The target is a deaminase.

Target sequence: MSKPVGPYSPILQSGEWCIVSGQIGLREGELVAGGLGPELSQAFMNLRSLLKSKDLTLDNIVKMTVFLIDINDYQKMNDIYMNEFGDHRPARSAVAVSALPLGAVVEIEAWARIGHA

Starting nanobody, numbered sequentially along the chain: QLQLVETGGGLVKPGGSLRLSCVVSGFSVRKSVVAWVRQAPGKELEWVSSIMSALSRTYYEDSVKGRFTISTDNAKNTLYLQMSSLKPEDTAVYYCARSQYLSVDDIAEFGHWGQGTQVTVSS

Predicted starting complex, target first:
């Protein structure tokens, strides 16, 4: 697991829960180019990597929150999201926000439970 | 080939001003957190200032607030540090660097560095 950035943990276990800090499409210190598609795909890669550090997968996720700059991206976000989760359907909120770090257009946050599938 | 190249250092009297430049190639300053870090003779690295230019957010170490201004020219992919009211305590090698994460002030998380430029403040 990479060292924490700033005053928070990238992923934190508390009892049976692993809570994942919000992920944007950051790769090696740079926000990936190309807007929603590349950014969300990279954010899922980052999420998978953090879950893997706790021997978890996306199937362990119980709750997702999706932050969008533009709510009109909702359907495009859903297409990518459904491809990542396949048949798994976590509880979800999807909301628009005024800004995200580095000018990202999407951010995702996850709660996962050990033993959940 | 990520490169950060600092220029603009030199000798200046107390109370004087300098502008440091860092020309970046191989990554976008607009898509990154970029920073200035300094090392005084015989001292550890000290974070000075950072910028997240896509959101116009800047960050400063307490001792330089009001005297130093960080900025970017995103068209030239260049980071600047305008230093004014310089003190002998500002004497150091100044480096530009990129954060590997979203950290603005944790030097351990900075992954790409320039070679540095010397700033000397003395009468």
């Amino acid at each position: 697991m990479s060292k924490p950035v700033g005053p928070y943990s990238p992923i934190l276990q508390s009892g049976e829960w692993c809570i994942v800090s919000g992920q944007i499409g950051l790769r090696e210190g740079e926000l990936v180019a190309g807007g929603l598609g590349p950014e969300l795909s990279q954010a899922f890669m980052n999420l998978r990597s953090l879950l893997k550090s706790k021997d978890l997968t996306l199937d362990n996720i119980v709750k997702m929150t999706v932050f969008l700059i533009d709510i009109n991206d909702y359907q495009k976000m859903n297409d990518i999201y459904m491809n990542e989760f396949g048949d798994h359907r976590p509880a979800r909120s999807a909301v628009a926000v005024s800004a995200l770090p580095l000018g990202a257009v999407v951010e995702i946050e996850a709660w996962a439970r050990i033993g959940h599938a | 080939q990520l490169q950060l190249v600092e220029t603009g250092g030199g000798l200046v009297k107390p109370g004087g001003s300098l502008r440091l430049s860092c020309v970046v190639s191989g990554f976008s300053v607009r898509k990154s957190v970029v920073a200035w870090v300094r090392q005084a003779p015989g001292k550890e690295l000290e974070w000075v200032s950072s910028i997240m230019s896509a959101l116009s957010r800047t960050y400063y170490e307490d001792s330089v607030k009001g005297r130093f201004t960080i900025s970017t020219d995103n068209a030239k992919n260049t980071l600047y540090l305008q230093m004014s009211s310089l003190k002998p305590e500002d004497t150091a090698v100044y480096y530009c660097a990129r954060s590997q994460y979203l950290s603005v002030d944790d030097i351990a998380e900075f992954g790409h560095w320039g070679q540095g430029t010397q700033v000397t403040v003395s009468s």

All structures and binding outcomes here are model predictions, so experiments might show something different.

## Trial 1: Positions 32 and 55

Do S32→R and L55→T hurt or help the nanobody's binding?

Prediction: They hurt.

In the parent, the best design so far, S32 of the binder's CDR1 loop hydrogen-bonds to the backbone of target G29, while L55 in CDR2 skims target residues A99 to G103. The variant has no reliable pose. Arginine may be too bulky to replace serine here, though either edit could be responsible.

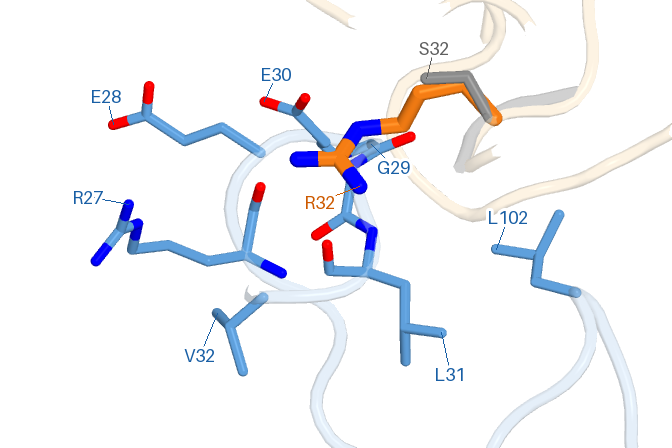
S32→R laid onto the parent's pose, with the old side chain gray, the new one orange and target residues, including G29 and E30, blue. Here and below, any dashes link polar atoms that lie close in one sampled model; the text counts only contacts that most of the models share.

## Trial 2: Position 32 alone

Does S32→T make this binder stickier to the target?

Prediction: No, less sticky.

Threonine keeps the hydroxyl that serine offers to target G29 and adds only a methyl group, yet the binder's placement becomes uncertain. This suggests that position 32 has little room for a larger or branched side chain.

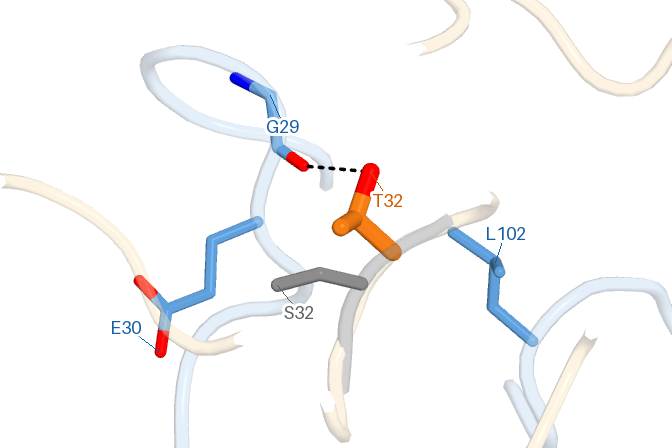
S32→T with target G29, E30 and L102.

## Trial 3: Positions 100 and 103

If built, would a variant with Q100→N and S103→I bind better than the parent?

Prediction: Probably not; it would fall short.

In CDR3, binder Q100 makes a backbone-to-backbone hydrogen bond with target G29, and binder S103 grazes target V5. Asparagine has the same backbone groups, and isoleucine could in principle pack against valine. With no dependable pose for the variant, the contacts do not explain the loss.

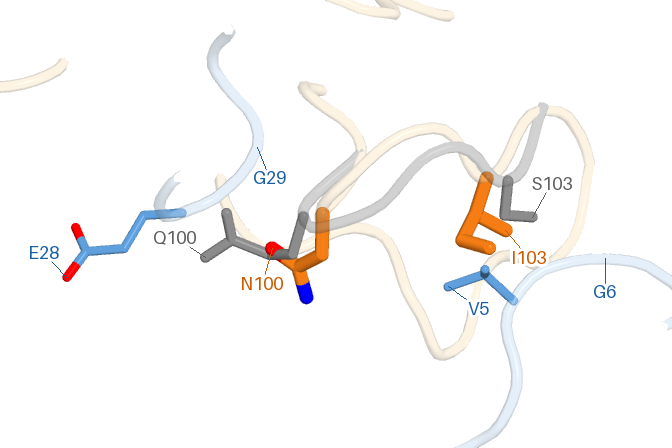
Q100→N and S103→I laid onto the parent's pose, with target V5 and G29.

## Trial 4: Positions 98 and 102

Would R98→H and L102→R make the binder better?

Prediction: Probably not; it looks worse.

Binder R98 hydrogen-bonds to the backbone of target E28 and rests against G29. Binder L102, also in CDR3, nestles against the target's nonpolar I24, P101 and L102. The new contacts are unclear, but histidine may lack arginine's reach, and a charge probably suits the greasy patch poorly.

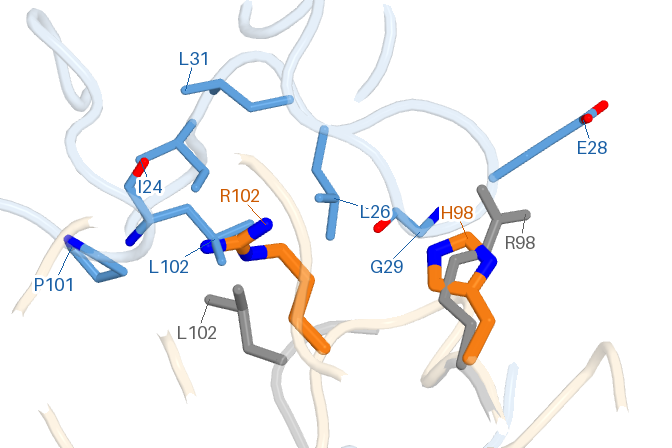
R98→H and L102→R laid onto the parent's pose, with target I24, E28, G29, P101 and L102.

## Trial 5: Positions 31 and 52

Is binding preserved, improved or reduced after K31→R and M52→L?

Prediction: Reduced.

Binder K31 lies against target L31, and their backbones share a hydrogen bond. Binder M52 in CDR2 presses on target P101 and L102. Both swaps are conservative, yet the variant cannot be placed with confidence. Branched leucine might fit less well than flexible methionine, but this trial cannot separate the edits.

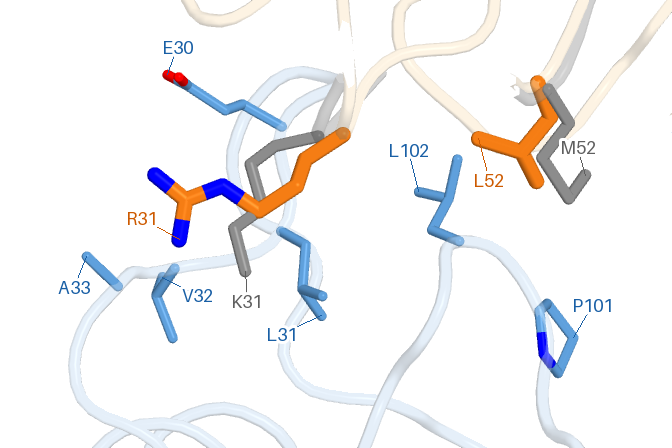
K31→R and M52→L laid onto the parent's pose, with target E30, L31, P101 and L102.

## Trial 6: Positions 31 and 98

What is the binding outcome of K31→I with R98→N?

Prediction: A reduction.

The parent's K31 and R98 both hold the target loop running from E28 to L31, which contains two glutamates. No clear pose emerges for the variant. Removing two long, positive side chains plausibly makes the binder a poorer match for this acidic stretch.

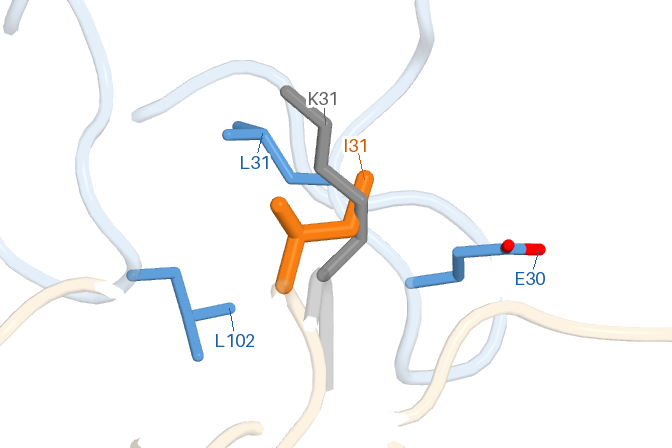
K31→I laid onto the parent's pose, with target E30, L31 and L102.

## Trial 7: Positions 98 and 103

Do R98→H and S103→M hurt or help binding?

Prediction: They hurt.

Binder S103 only brushes target V5, whereas R98 has a hydrogen bond to target E28 to lose. The variant's contacts are uncertain. Every replacement of R98 so far has fared worse, which hints that arginine matters, although each came with a second edit.

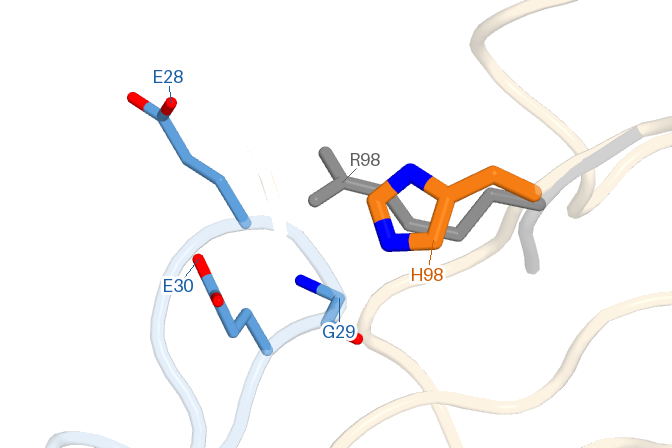
R98→H laid onto the parent's pose, with target E28, G29 and E30.

## Trial 8: Positions 30 and 100

Do R30→M and Q100→K make the binder stickier?

Prediction: No, less sticky.

The pair removes a positive charge from CDR1, where R30 just reaches target L102, and adds one to CDR3, where Q100 bonds to target G29. That bond joins two backbones, so lysine could in principle keep it. Without a trustworthy new pose, the cause stays open.

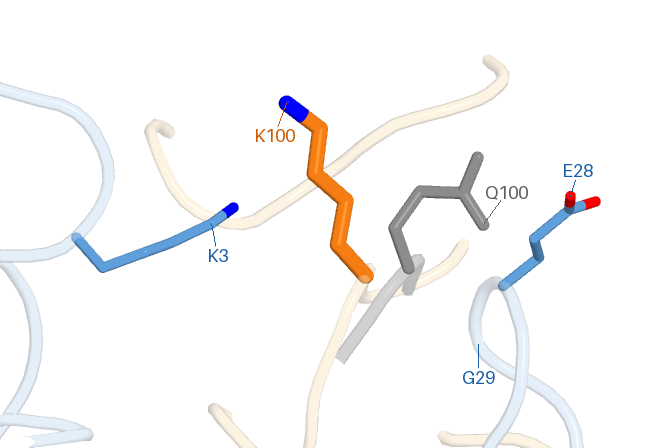
Q100→K with target K3, E28 and G29.

## Trial 9: Positions 32 and 54

Would a variant built with S32→K and A54→L beat the parent at binding?

Prediction: Probably not; it would fall short.

Two small binder residues grow at once: S32, bonded to the backbone of target G29, and A54 in CDR2, tucked against target L102. The model settles on no convincing arrangement. Crowding at position 32 would fit the arginine and threonine results, and leucine at 54 may add to it.

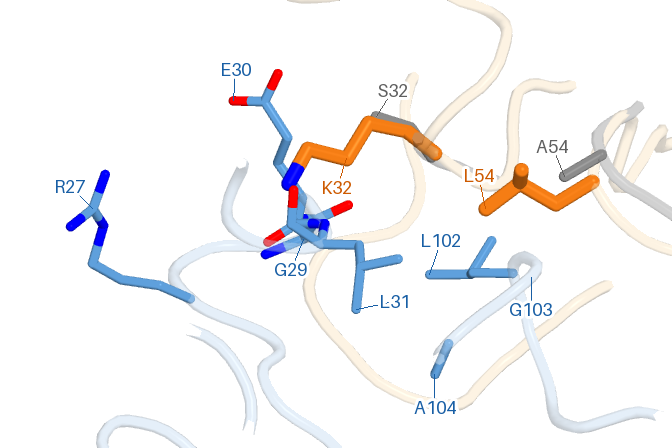
S32→K and A54→L laid onto the parent's pose, with target G29, E30, L102 and G103.

## Trial 10: Position 102 alone

Would L102→K make the binder better?

Prediction: Probably not; it looks worse.

This edit isolates the binder leucine that meets target I24, P101 and L102, and it is enough to leave the pose in doubt. Lysine, like arginine earlier, brings a charge that is costly to pull out of water. The nonpolar patch probably offers too little in return.

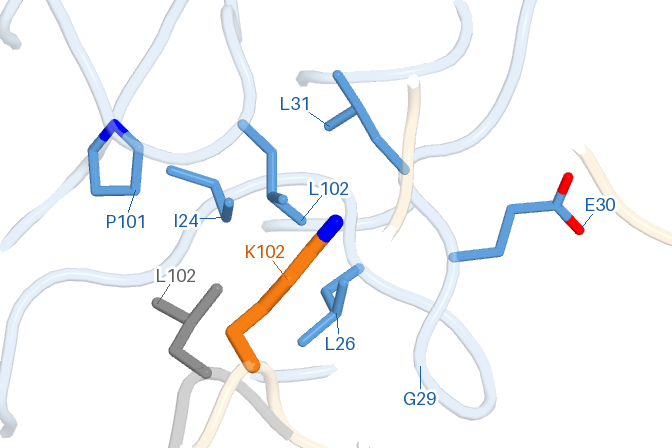
Binder L102→K laid onto the parent's pose, with target I24, L26, P101 and L102.

## Trial 11: Position 101

Does Y101→F preserve, improve or reduce binding?

Prediction: It reduces binding.

Binder Y101 in CDR3 leans on target V5. Phenylalanine keeps the ring and drops only the hydroxyl, yet the variant has no well-defined placement. The hydroxyl may therefore be useful, though packing against valine does not explain why.

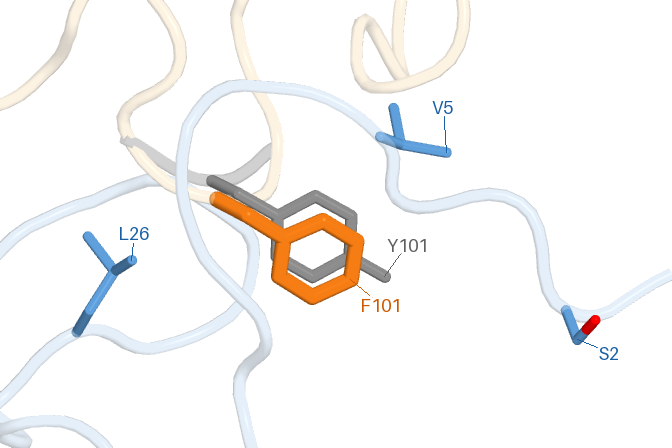
Y101→F with target S2, V5 and L26.

## Trial 12: Positions 32 and 54 revisited

What happens to binding with S32→K and A54→W?

Prediction: A reduction.

Lysine again replaces the serine facing target G29, and the largest side chain of all replaces the alanine beside target L102. The resulting contacts cannot be read reliably. Excess bulk is a reasonable guess, but position 54 has not been changed alone, so its share is unknown.

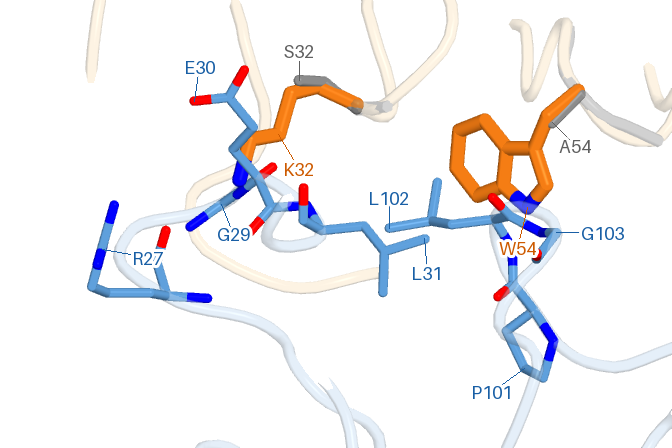
S32→K and A54→W laid onto the parent's pose, with target G29, E30, P101 and L102.

## Trial 13: Positions 31 and 55

Do K31→R and L55→I hurt or help binding?

Prediction: They help a great deal.

Binder R31 keeps lysine's packing and backbone pairing with target L31. It adds a salt bridge to target E30, a hydrogen bond to the L31 backbone and packing against A33. Arginine's broad, charged tip can donate hydrogen bonds in several directions, which suits a loop offering both an acid and backbone oxygens.

Binder I55, like the leucine before it, makes only glancing contact. Elsewhere, binder D106 gains a hydrogen bond to the backbone of target G6, and A54 stops packing against target L102.

The contacts point to R31, though neither edit is isolated. K31→R fared worse alongside M52→L, so its companion edit appears to matter. This variant, with R31 and I55, becomes the parent.

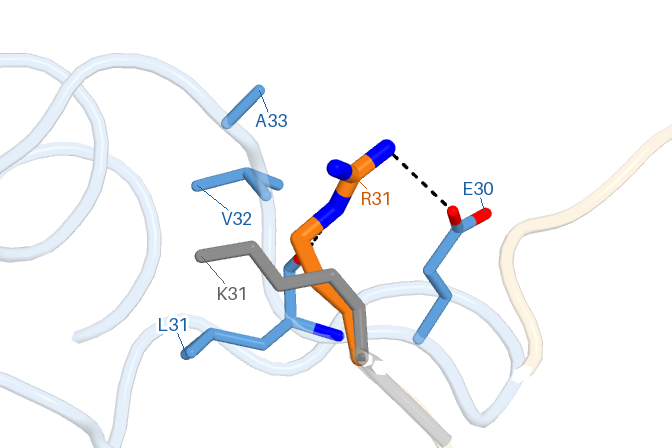
K31→R with target E30, L31, V32 and A33.

## Trial 14: Position 33

Does V33→L make the binder stickier?

Prediction: Yes, stickier.

Binder V33 in CDR1 sits against target L102, while the larger leucine only grazes it. Meanwhile, binder R31 gains packing against target E30, and S32 loses its hydrogen bond to target G29. The benefit may be indirect, through a shift in how CDR1 sits. It also suggests that serine's small size matters more than its bond. L33 is carried forward.

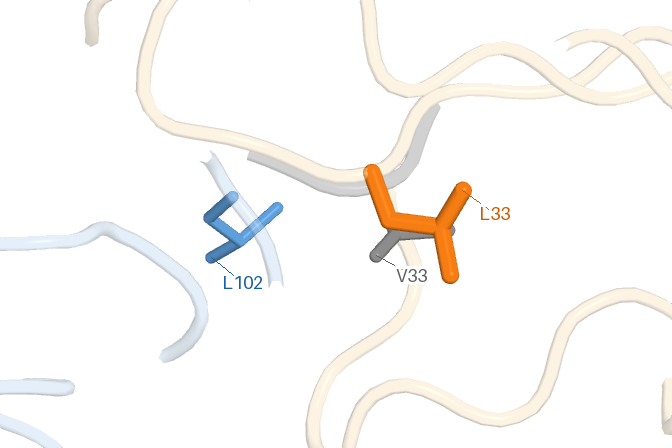
V33→L with target L102.

## Trial 15: Positions 57 and 101

If built, would a variant with R57→I and Y101→T bind better than the parent?

Prediction: Most likely, yes.

Position 57 in CDR2 has no steady target contact before or after. In this parent, Y101 rests on target V5 and hydrogen-bonds through its backbone to target Y8. T101 gives up both and lightly touches target L26, so the contacts do not explain the gain.

Threonine does have a hydroxyl, which phenylalanine lacked, but either edit could be responsible. Both join the parent.

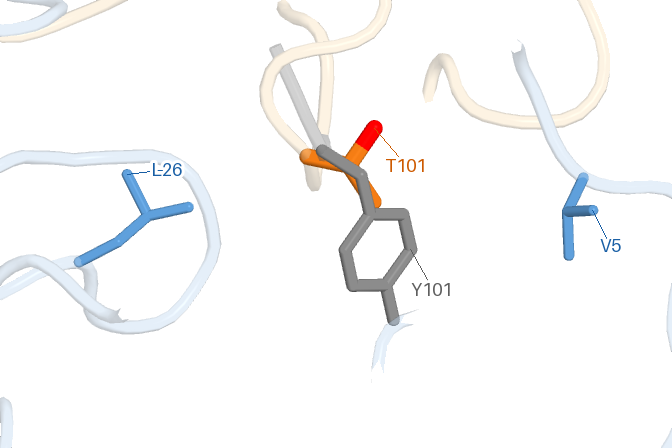
Y101→T with target V5 and L26.

## Trial 16: Positions 27 and 28

Would F27→N and S28→D make the binder better?

Prediction: Probably not; it looks worse.

In CDR1, F27 hardly meets target E30, whereas N27 packs against it and hydrogen-bonds to it. Binder D28 keeps serine's backbone bond to the same glutamate. Repulsion between aspartate and glutamate may outweigh the added contacts, or the phenylalanine may have supported the loop's shape. The parent stays.

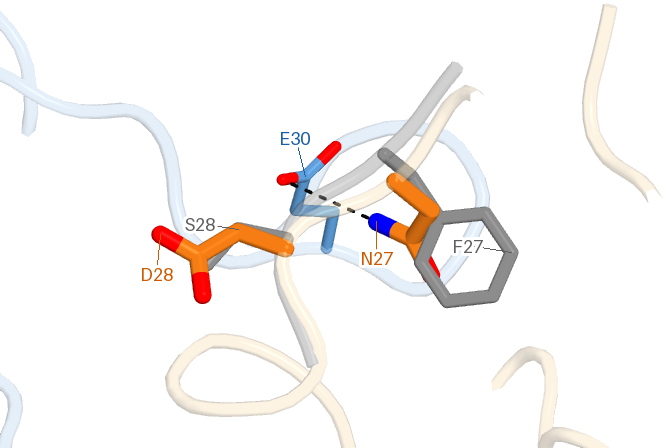
F27→N and S28→D with target E30.

## Trial 17: Positions 28 and 31

Is binding preserved, improved or reduced after S28→L and R31→L?

Prediction: Greatly reduced.

Binder S28 and R31 both engage target E30, and the arginine also grips target L31 and A33. The variant has no credible pose. A leucine side chain can form neither salt bridges nor hydrogen bonds, so losing arginine is the likelier cause, though bulk at position 28 may contribute. Neither edit is kept.

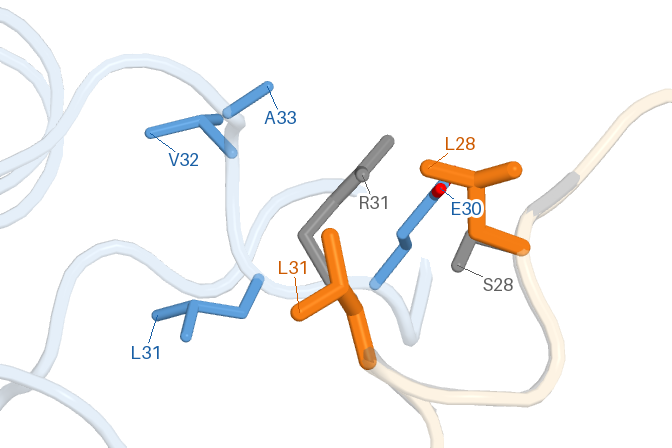
S28→L and R31→L laid onto the parent's pose, with target E30, L31, V32 and A33.

## What the predictions favor

The best design comes from trial 15 and carries K31→R, V33→L, L55→I, R57→I and Y101→T. It is predicted to bind far better than the start, with moderate confidence in its modelled interface.

Final sequence: QLQLVETGGGLVKPGGSLRLSCVVSGFSVRRSLVAWVRQAPGKELEWVSSIMSAISITYYEDSVKGRFTISTDNAKNTLYLQMSSLKPEDTAVYYCARSQTLSVDDIAEFGHWGQGTQVTVSS

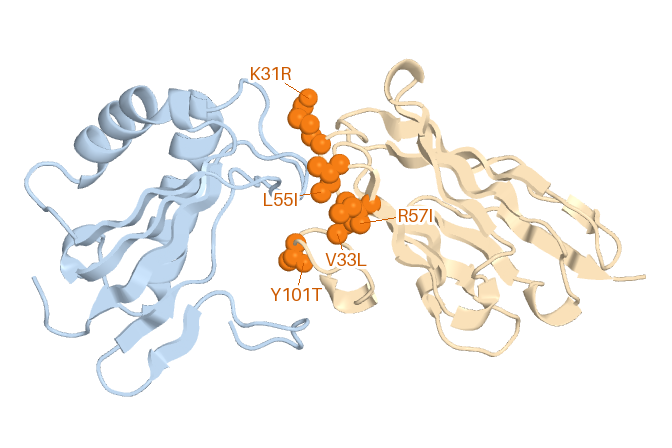
The final complex, with the target pale blue, the binder pale orange and side chains that differ from the start as orange spheres.

At the target's acidic loop around E28 and E30, the predictions favor long, positive hydrogen-bond donors. Binder R31 pairs with target E30 and holds the L31 backbone, binder R98 reaches the E28 backbone, and binder S28 bonds to E30 through its own backbone.

At the nonpolar patch formed by target I24, L26, P101 and L102, they favor hydrophobic side chains. Binder L102 spans the patch, and binder M52 joins it against the target's P101 and L102.

Around these anchors, the better designs keep a small serine at binder position 32 and a hydroxyl-bearing residue at 101, and leucine is preferred to valine at 33. Single edits argue against threonine at 32, phenylalanine at 101 and a positive charge at 102. Paired edits argue more tentatively against nonpolar residues at 31, an acid at 28, bulk at 54, and replacing M52, R98 or Q100.